Mutations at a nanobody interface with ResA

The binder covers a largely hydrophobic surface formed by the C-terminal helix of the thiol-disulfide oxidoreductase ResA from Gammaproteobacteria, along with a neighboring strand and the chain's end. All structures and outcomes are computed predictions, with nothing measured in a laboratory.

Target, possibly one domain of the protein: MPADPQLQLTDYQGQMVDIEALSHESPVLVYFWGTWCPICSTTSPKVNSLAESGSYPVVSIAVQSGSNQDIEQFMTEHSYSFTTINDEAGKIFSDWEGQVTPSYVVLKDGEMKQGLTGIQPEWSLRLRLWLSSLF

Starting nanobody (VHH): QVQLQESGGGLVQAGGSLRLSCAASGRNPSIDVQAWFRQTPGKEREFVAAIRWKGGKTLYADSVKGRLTISRGNAKNTVSLQMNVLKPDDTAVYYCAAFYVDGGLILLYWGQGTQVTVSS

The two are predicted to dock like this:
């Protein structure tokens, strides 16, 4: 389990994202991915669908995927709307003790409830978020 | 060695209702969550509804909210899916699933499936 990670971050558009505050209202899905990651091309559309449903906050962290402009272009090209932090150097991923992408963390009340890696269907992520909301 | 047996499928006209049941049997069933999924040919299985045994809390897919209701059945280790105001788009094989919770969500079993066909 990683040490106390930074939960107040800034998205690629300059807006503050307070993950800890969000997590006290609802479980939050934190999604680590990269534009270079082939498996992420399969999972990001599913994560985007979950984000667009509005059932749970989704915060993505784009790892080593270029500048803010590169992220903006990629998101537009793929019609992704999930809130995205640009982890250009990969420091956030490293501080969270991340090892592979895609990976997923379910956060509730400032605590990491579950961590997952690899291909995940939307229902798997949704059920895990729902289960975390019951505590 | 847990077995899930679905029942209650069939043919129904649009606007009609069906009630599906799923009975869990076998030795030492440590089931924490039961759920319904559905699948049409050529598509991935789609989540429909889930219920947590302890406390009876439920979750529904947006596409079925307000029309389908998951509940714990009257018989021991049984869950039901009441399906109202059925649409042709609800046509699918419906599968029961059982999950255990141990630090995370663990899929234990799928049932064999029961066909629901909604005619227009």

Residues are numbered sequentially along each chain, not by an antibody scheme. Mutations are always in the binder, and each trial is compared with the parent, the best design so far.

Trial 1 makes T58Y and L59K in CDR2. The backbone of Thr58 hydrogen-bonds to target Trp130, and Leu59 lies against target Arg126 and Trp130. Predicted binding is sharply reduced, and the variant has no reliable modelled position on the target. Lysine would put a positive charge beside Arg126, a plausible cause, although the bulky tyrosine could also be responsible.

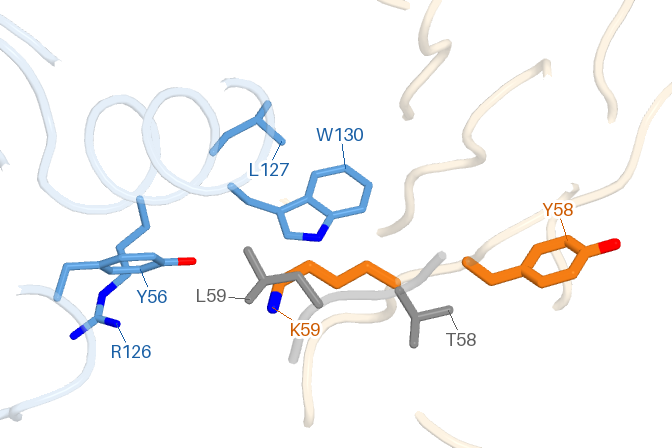
L59K and T58Y near target Arg126, Leu127 and Trp130, with old side chains in gray, new ones in orange and target residues in blue. Each close-up shows one of several predicted models, with close polar atoms joined by dashes; a bond that most other predictions lack is treated as absent in the text.

Trial 2 combines T58A with L105D in CDR3. Thr58 has its backbone bond to target Trp130, while Leu105 contacts target Leu127, Arg128 and Leu131 and forms a backbone hydrogen bond to Arg128. The variant is a poorer predicted binder. Ala58 only grazes Trp130, and Asp105 keeps no consistent contact. Aspartate probably suits the target's leucines badly, but the two losses cannot be separated.

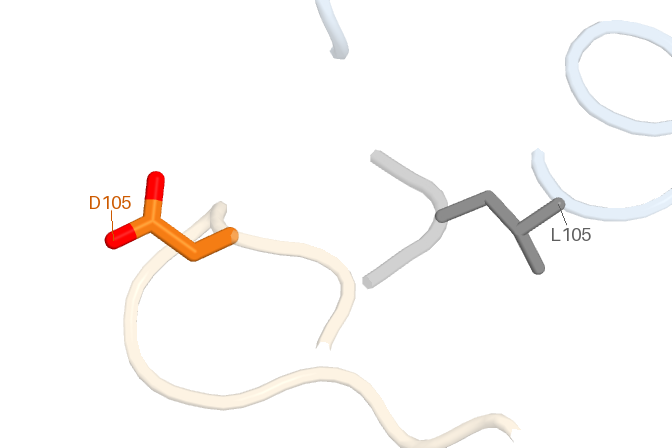
L105D, with the parent superimposed on the variant's pose and no target residue near enough to show.

Trial 3 introduces L59D, at the leucine touching target Arg126 and Trp130, and G103D, at a CDR3 glycine that brushes target Lys113 and Gln114. Predicted binding is essentially unchanged. Asp59 forms a salt bridge with Arg126 and still meets Trp130, whereas Asp103 has no stable partner. Binder Tyr60 gains a backbone hydrogen bond to Arg126, but binder Lys65 also approaches that like charge. The gains may simply offset this repulsion and the loss of leucine.

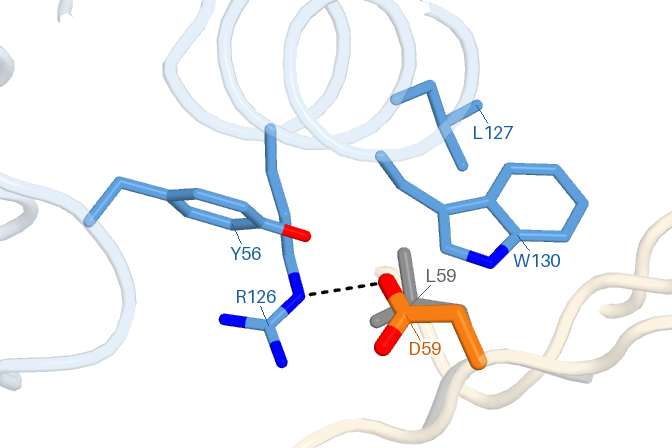
L59D beside target Tyr56, Arg126, Leu127 and Trp130.

Trial 4 tests A50Y and G103E. Ala50 in CDR2 sits against target Trp130, and Gly103 lightly touches target Lys113 and Gln114. Predicted affinity falls steeply, and no dependable complex emerges. Since an acid at position 103 was tolerated in trial 3, the likelier cause is tyrosine crowding a space against Trp130 that a methyl group already occupies.

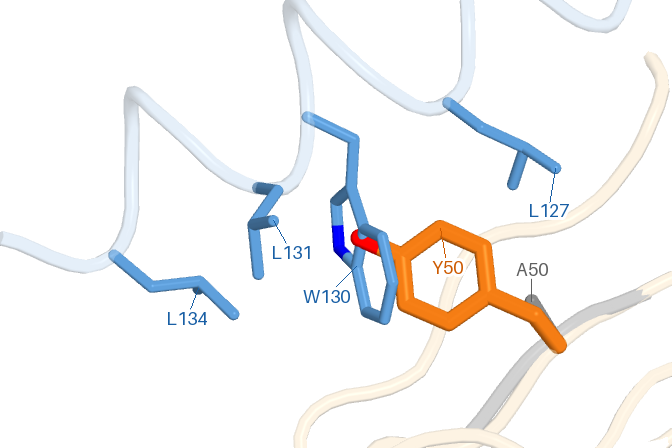
A50Y, with the variant placed on the parent's pose, near target Leu127, Trp130, Leu131 and Leu134.

Trial 5 makes I106V at a CDR3 residue that has no consistent target contact in this parent. Predicted affinity stays about level. Valine makes no such contact either, so removing a single carbon probably leaves the interface as it was.

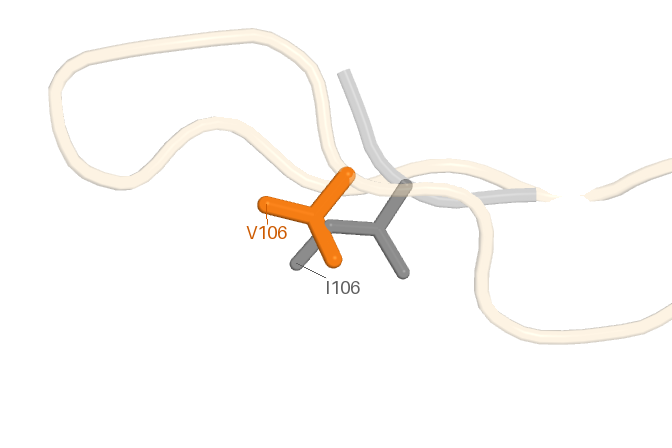
I106V, with no target residue close enough to draw.

Trial 6 applies P29V in CDR1, where the proline has no regular partner on the target. The variant is a comparable predicted binder. Val29 likewise stays clear, suggesting that the modelled interface does not depend on proline's rigidity here.

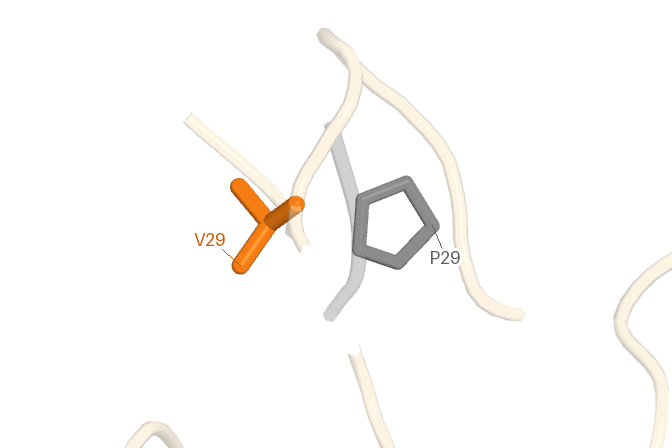
P29V, shown without target residues because none lies nearby.

Trial 7 pairs V33N in CDR1 with L59Q. Both original residues rest on target Trp130, and Leu59 also reaches target Arg126. The pair is expected to reduce affinity greatly, and the binder cannot be placed with confidence. Two polar amides would give the indole ring a poorer nonpolar cover. Position 59 accepted aspartate earlier, which casts suspicion on Asn33, though glutamine could not reproduce that salt bridge.

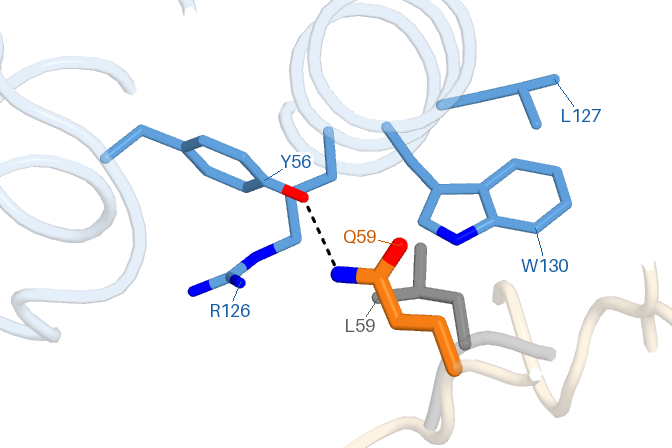
L59Q near target Tyr56, Arg126, Leu127 and Trp130.

Trial 8 makes A50I and T58M, changing the alanine that touches target Trp130 and the threonine whose backbone bonds to it. This is a much poorer predicted binder, with no trustworthy pose to inspect. Like A50Y, isoleucine may overfill the space beside Trp130. However, each change at position 58 so far has also accompanied a predicted loss.

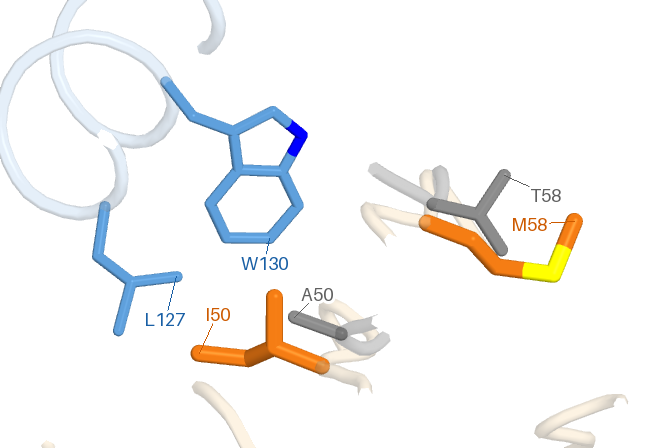
A50I and T58M with target Leu127 and Trp130.

Trial 9 introduces R52T and K57R in CDR2. Arg52 lies across target Trp130, Leu134 and Phe135, and Lys57 contacts Leu134. Predicted affinity rises, and the variant becomes the parent. Thr52 retains only Trp130, while Arg57 keeps Leu134. Binder Val33 gains target Leu131, and binder Leu105 loses target Leu127. Removing a long, charged side chain from this hydrophobic patch may let the surfaces settle together, although neither mutation is tested alone.

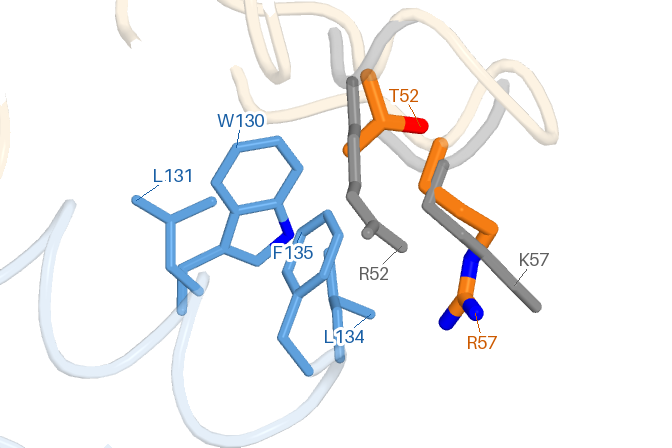
R52T and K57R near target Trp130, Leu131, Leu134 and Phe135.

Trial 10 combines A50P, at the alanine against target Trp130, with L108R, at a CDR3 leucine that skims target Trp123. The variant is predicted to bind more weakly. Pro50 touches both Leu127 and Trp130 of the target, Arg108 finds no lasting contact, and binder Val33 loses target Leu131. Proline may distort its strand despite the added contact, or arginine may be ill suited to the nonpolar surroundings.

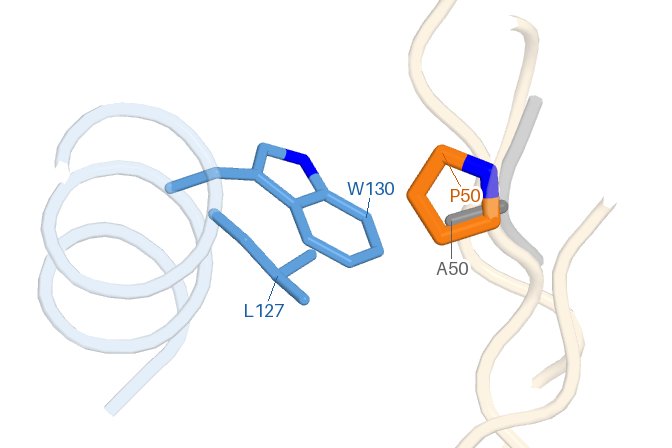
A50P beside target Leu127 and Trp130.

Trial 11 makes F99I in CDR3, where the phenylalanine presses on target Leu127. This mutation is expected to enhance affinity and is carried forward. Ile99 only lightly touches target Leu127 and Leu131. Elsewhere, binder Val33 gains target Phe135, and binder Leu59 takes up the Leu127 contact that binder Phe47 loses. Because position 99 itself touches less, the benefit is probably indirect, with the smaller side chain letting its neighbors fit the helix better.

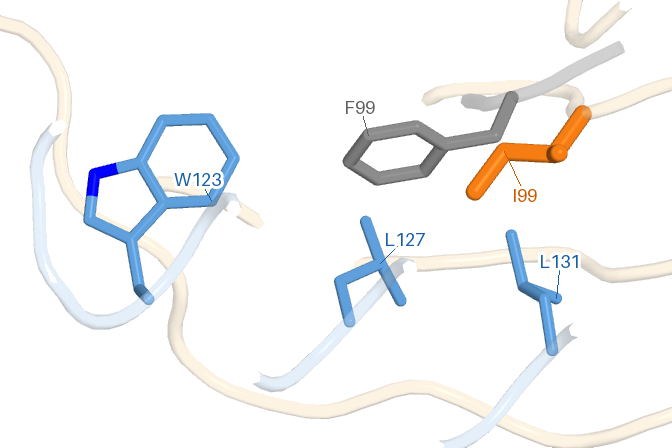
F99I with target Trp123, Leu127 and Leu131.

Trial 12 tests L59G and G104Y. Leu59 now contacts target Leu127 and Trp130, while Gly104 in CDR3 just reaches target Lys113 and Gln114. Predicted binding is greatly reduced. Tyr104 lies against Lys113, but Gly59 hardly meets Trp130. Binder Thr52 also loses Trp130 and binder Phe47 loses target Trp123, despite a new salt bridge from binder Glu44 to target Lys46. Deleting the side chain at 59 probably weakens the grip on the helix, and tyrosine may add to the displacement.

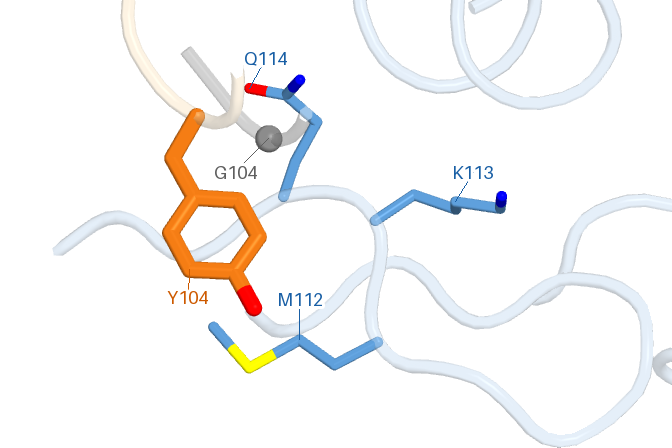
G104Y near target Met112, Lys113 and Gln114.

Trial 13 introduces R57D and G104D. Arg57 rests on target Leu134, and Gly104 is at the fringe of target Lys113 and Gln114. Predicted affinity falls. Asp57 still touches Leu134, and Asp104 hydrogen-bonds to the backbone of target Gly115 and, through its own backbone, to target Arg128. These contacts do not explain the decline. Possibly the short acid covers Leu134 less well, or the loop needs glycine's flexibility.

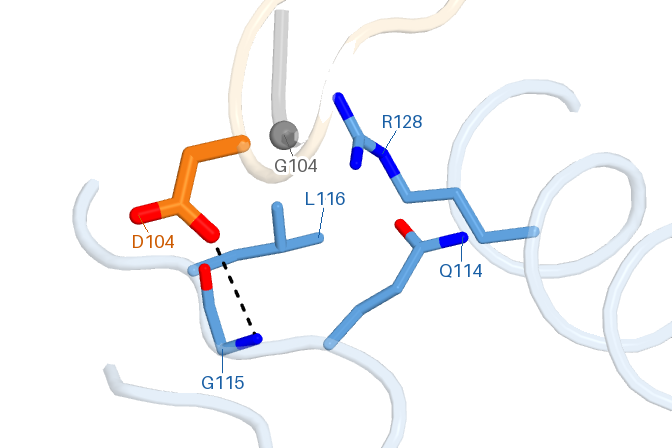
G104D near target Gln114, Gly115, Leu116 and Arg128, with the parent overlaid on the variant's pose.

Trial 14 pairs D32G in CDR1 with T58D. Asp32 contacts target Phe135, and Thr58 now touches target Trp130 only faintly. The variant is predicted to bind far more weakly. Gly32 retains little contact with Phe135, while Asp58 remains marginal at Trp130. Lost packing on Phe135 may contribute, but the contacts change little for so large a drop, so altered loop shape is another possibility.

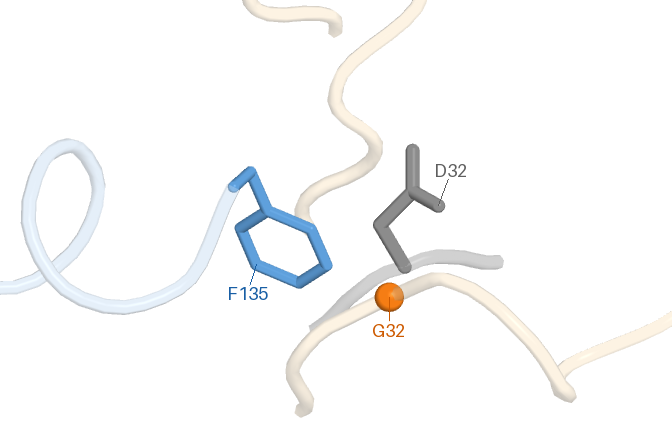
D32G beside target Phe135.

Trial 15 makes T52I at the threonine that now touches target Trp130 and Phe135. Predicted binding is reduced. Ile52 keeps both contacts and adds target Leu134, and binder Leu108 gains target Trp123. However, binder Val33 loses Trp130 and binder Leu59 loses target Leu127. The larger side chain appears to gain contact at its neighbors' expense, consistent with the earlier improvement when threonine replaced arginine.

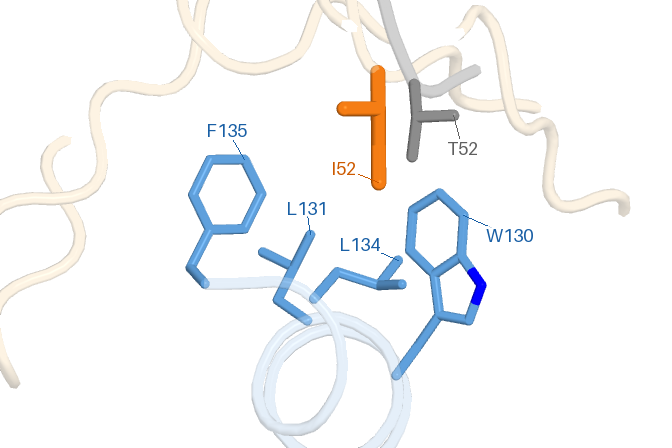
T52I among target Trp130, Leu131, Leu134 and Phe135.

Trial 16 combines V101I and I106D in CDR3. Val101 contacts target Leu131 and Phe135, and in this parent Ile106 lies against target Gln114 and Leu131. The pair is expected to reduce affinity. Ile101 keeps the same partners, Asp106 exchanges its packing for a salt bridge with target Arg128, and binder Val33 loses target Trp130. An exposed ion pair may not repay the lost nonpolar contact, though added bulk at 101 could also matter.

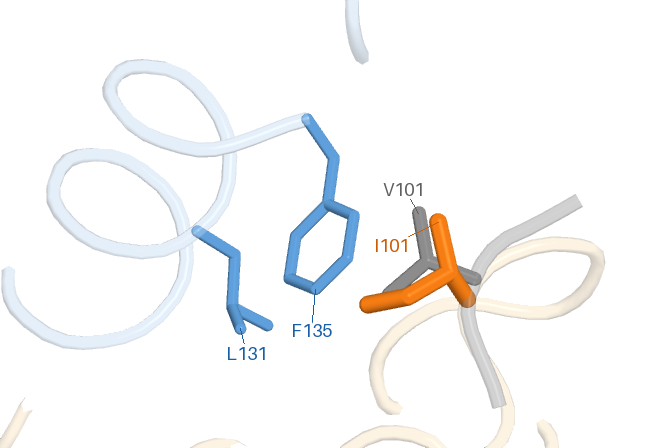
V101I with target Leu131 and Phe135.

Trial 17 introduces Q34M in CDR1 and L108F in CDR3, neither at a residue that consistently touches the target in this parent. The result is a better predicted binder and becomes the new parent. Met34 stays out of contact, whereas Phe108 reaches target Leu127. The ring plausibly extends the hydrophobic interface, but methionine could also help by supporting the binder's fold.

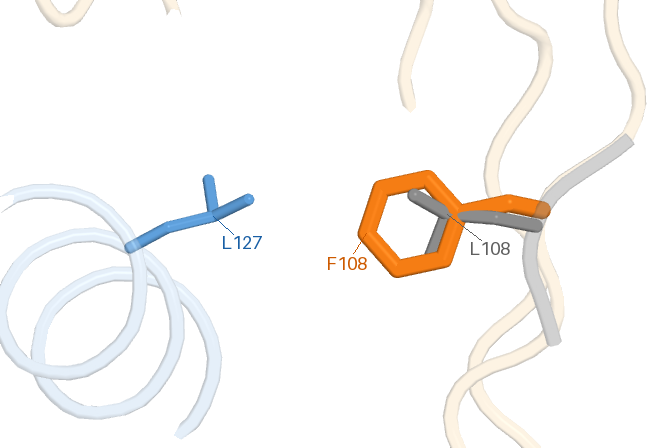
L108F beside target Leu127.

Trial 18 tests W53L in CDR2 and G103R in CDR3, where both original residues lack a stable target contact. Predicted binding is about the same, so the parent is retained. Neither Leu53 nor Arg103 engages the target, which probably explains their tolerance.

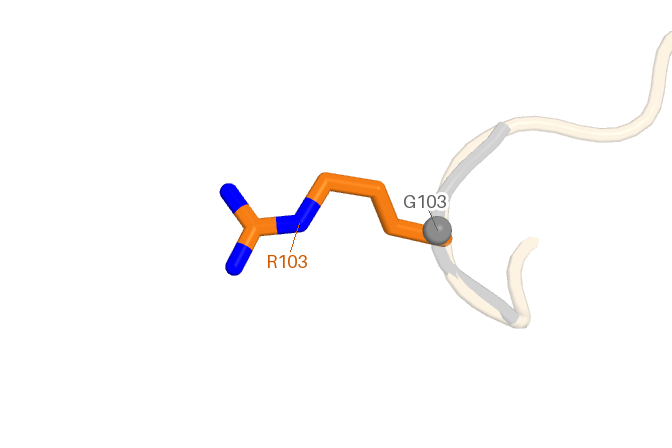
G103R, with no target residue within drawing distance.

The best design overall comes from trial 17 and carries Q34M, R52T, K57R, F99I and L108F. It is predicted to bind much more tightly than the starting nanobody, and its interface is modelled with confidence.

Final design: QVQLQESGGGLVQAGGSLRLSCAASGRNPSIDVMAWFRQTPGKEREFVAAITWKGGRTLYADSVKGRLTISRGNAKNTVSLQMNVLKPDDTAVYYCAAIYVDGGLILFYWGQGTQVTVSS

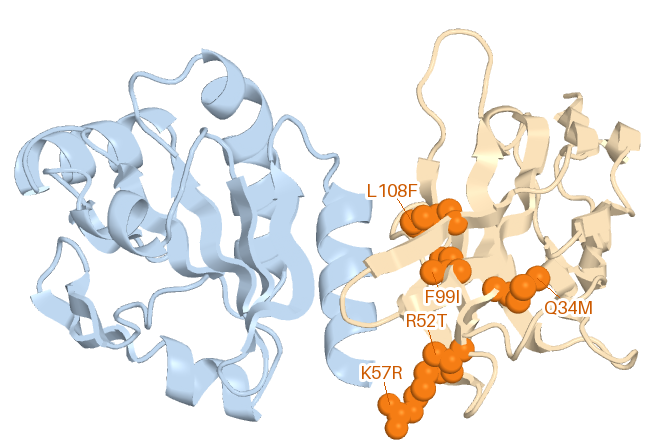
The final complex, with the target in pale blue, the binder in pale orange and side chains that differ from the start as orange spheres.

The predictions favor a closely fitted, mostly nonpolar cover for the target's C-terminal helix. Target Trp130 is central, surrounded by binder Val33, Ala50, Thr52 and Leu59. Binder Phe37 and Phe47 cover target Trp123, while Leu59 and Phe108 cover target Leu127. Binder Val101 and Ile106 meet target Leu131, and Arg57 lies on target Leu134. Binder Asp32, Val33, Thr52 and Val101 gather around target Phe135.

Single mutations give the clearest guidance, favoring threonine over isoleucine at binder position 52 and isoleucine over phenylalanine at 99. Paired mutations suggest, less firmly, a small residue at 50, a nonpolar one at 33, aliphatic ones at 105 and 106, and an aromatic ring at 108. They also support keeping Asp32, Thr58 and Gly104, and a side chain at 59 that reaches Trp130, either leucine or an aspartate paired with target Arg126. Positions 29, 53 and 103 appear tolerant. The changes to avoid are extra bulk beside Trp130 and polar or charged replacements for the residues covering target Leu131. No variant that gains a salt bridge shows improved predicted binding.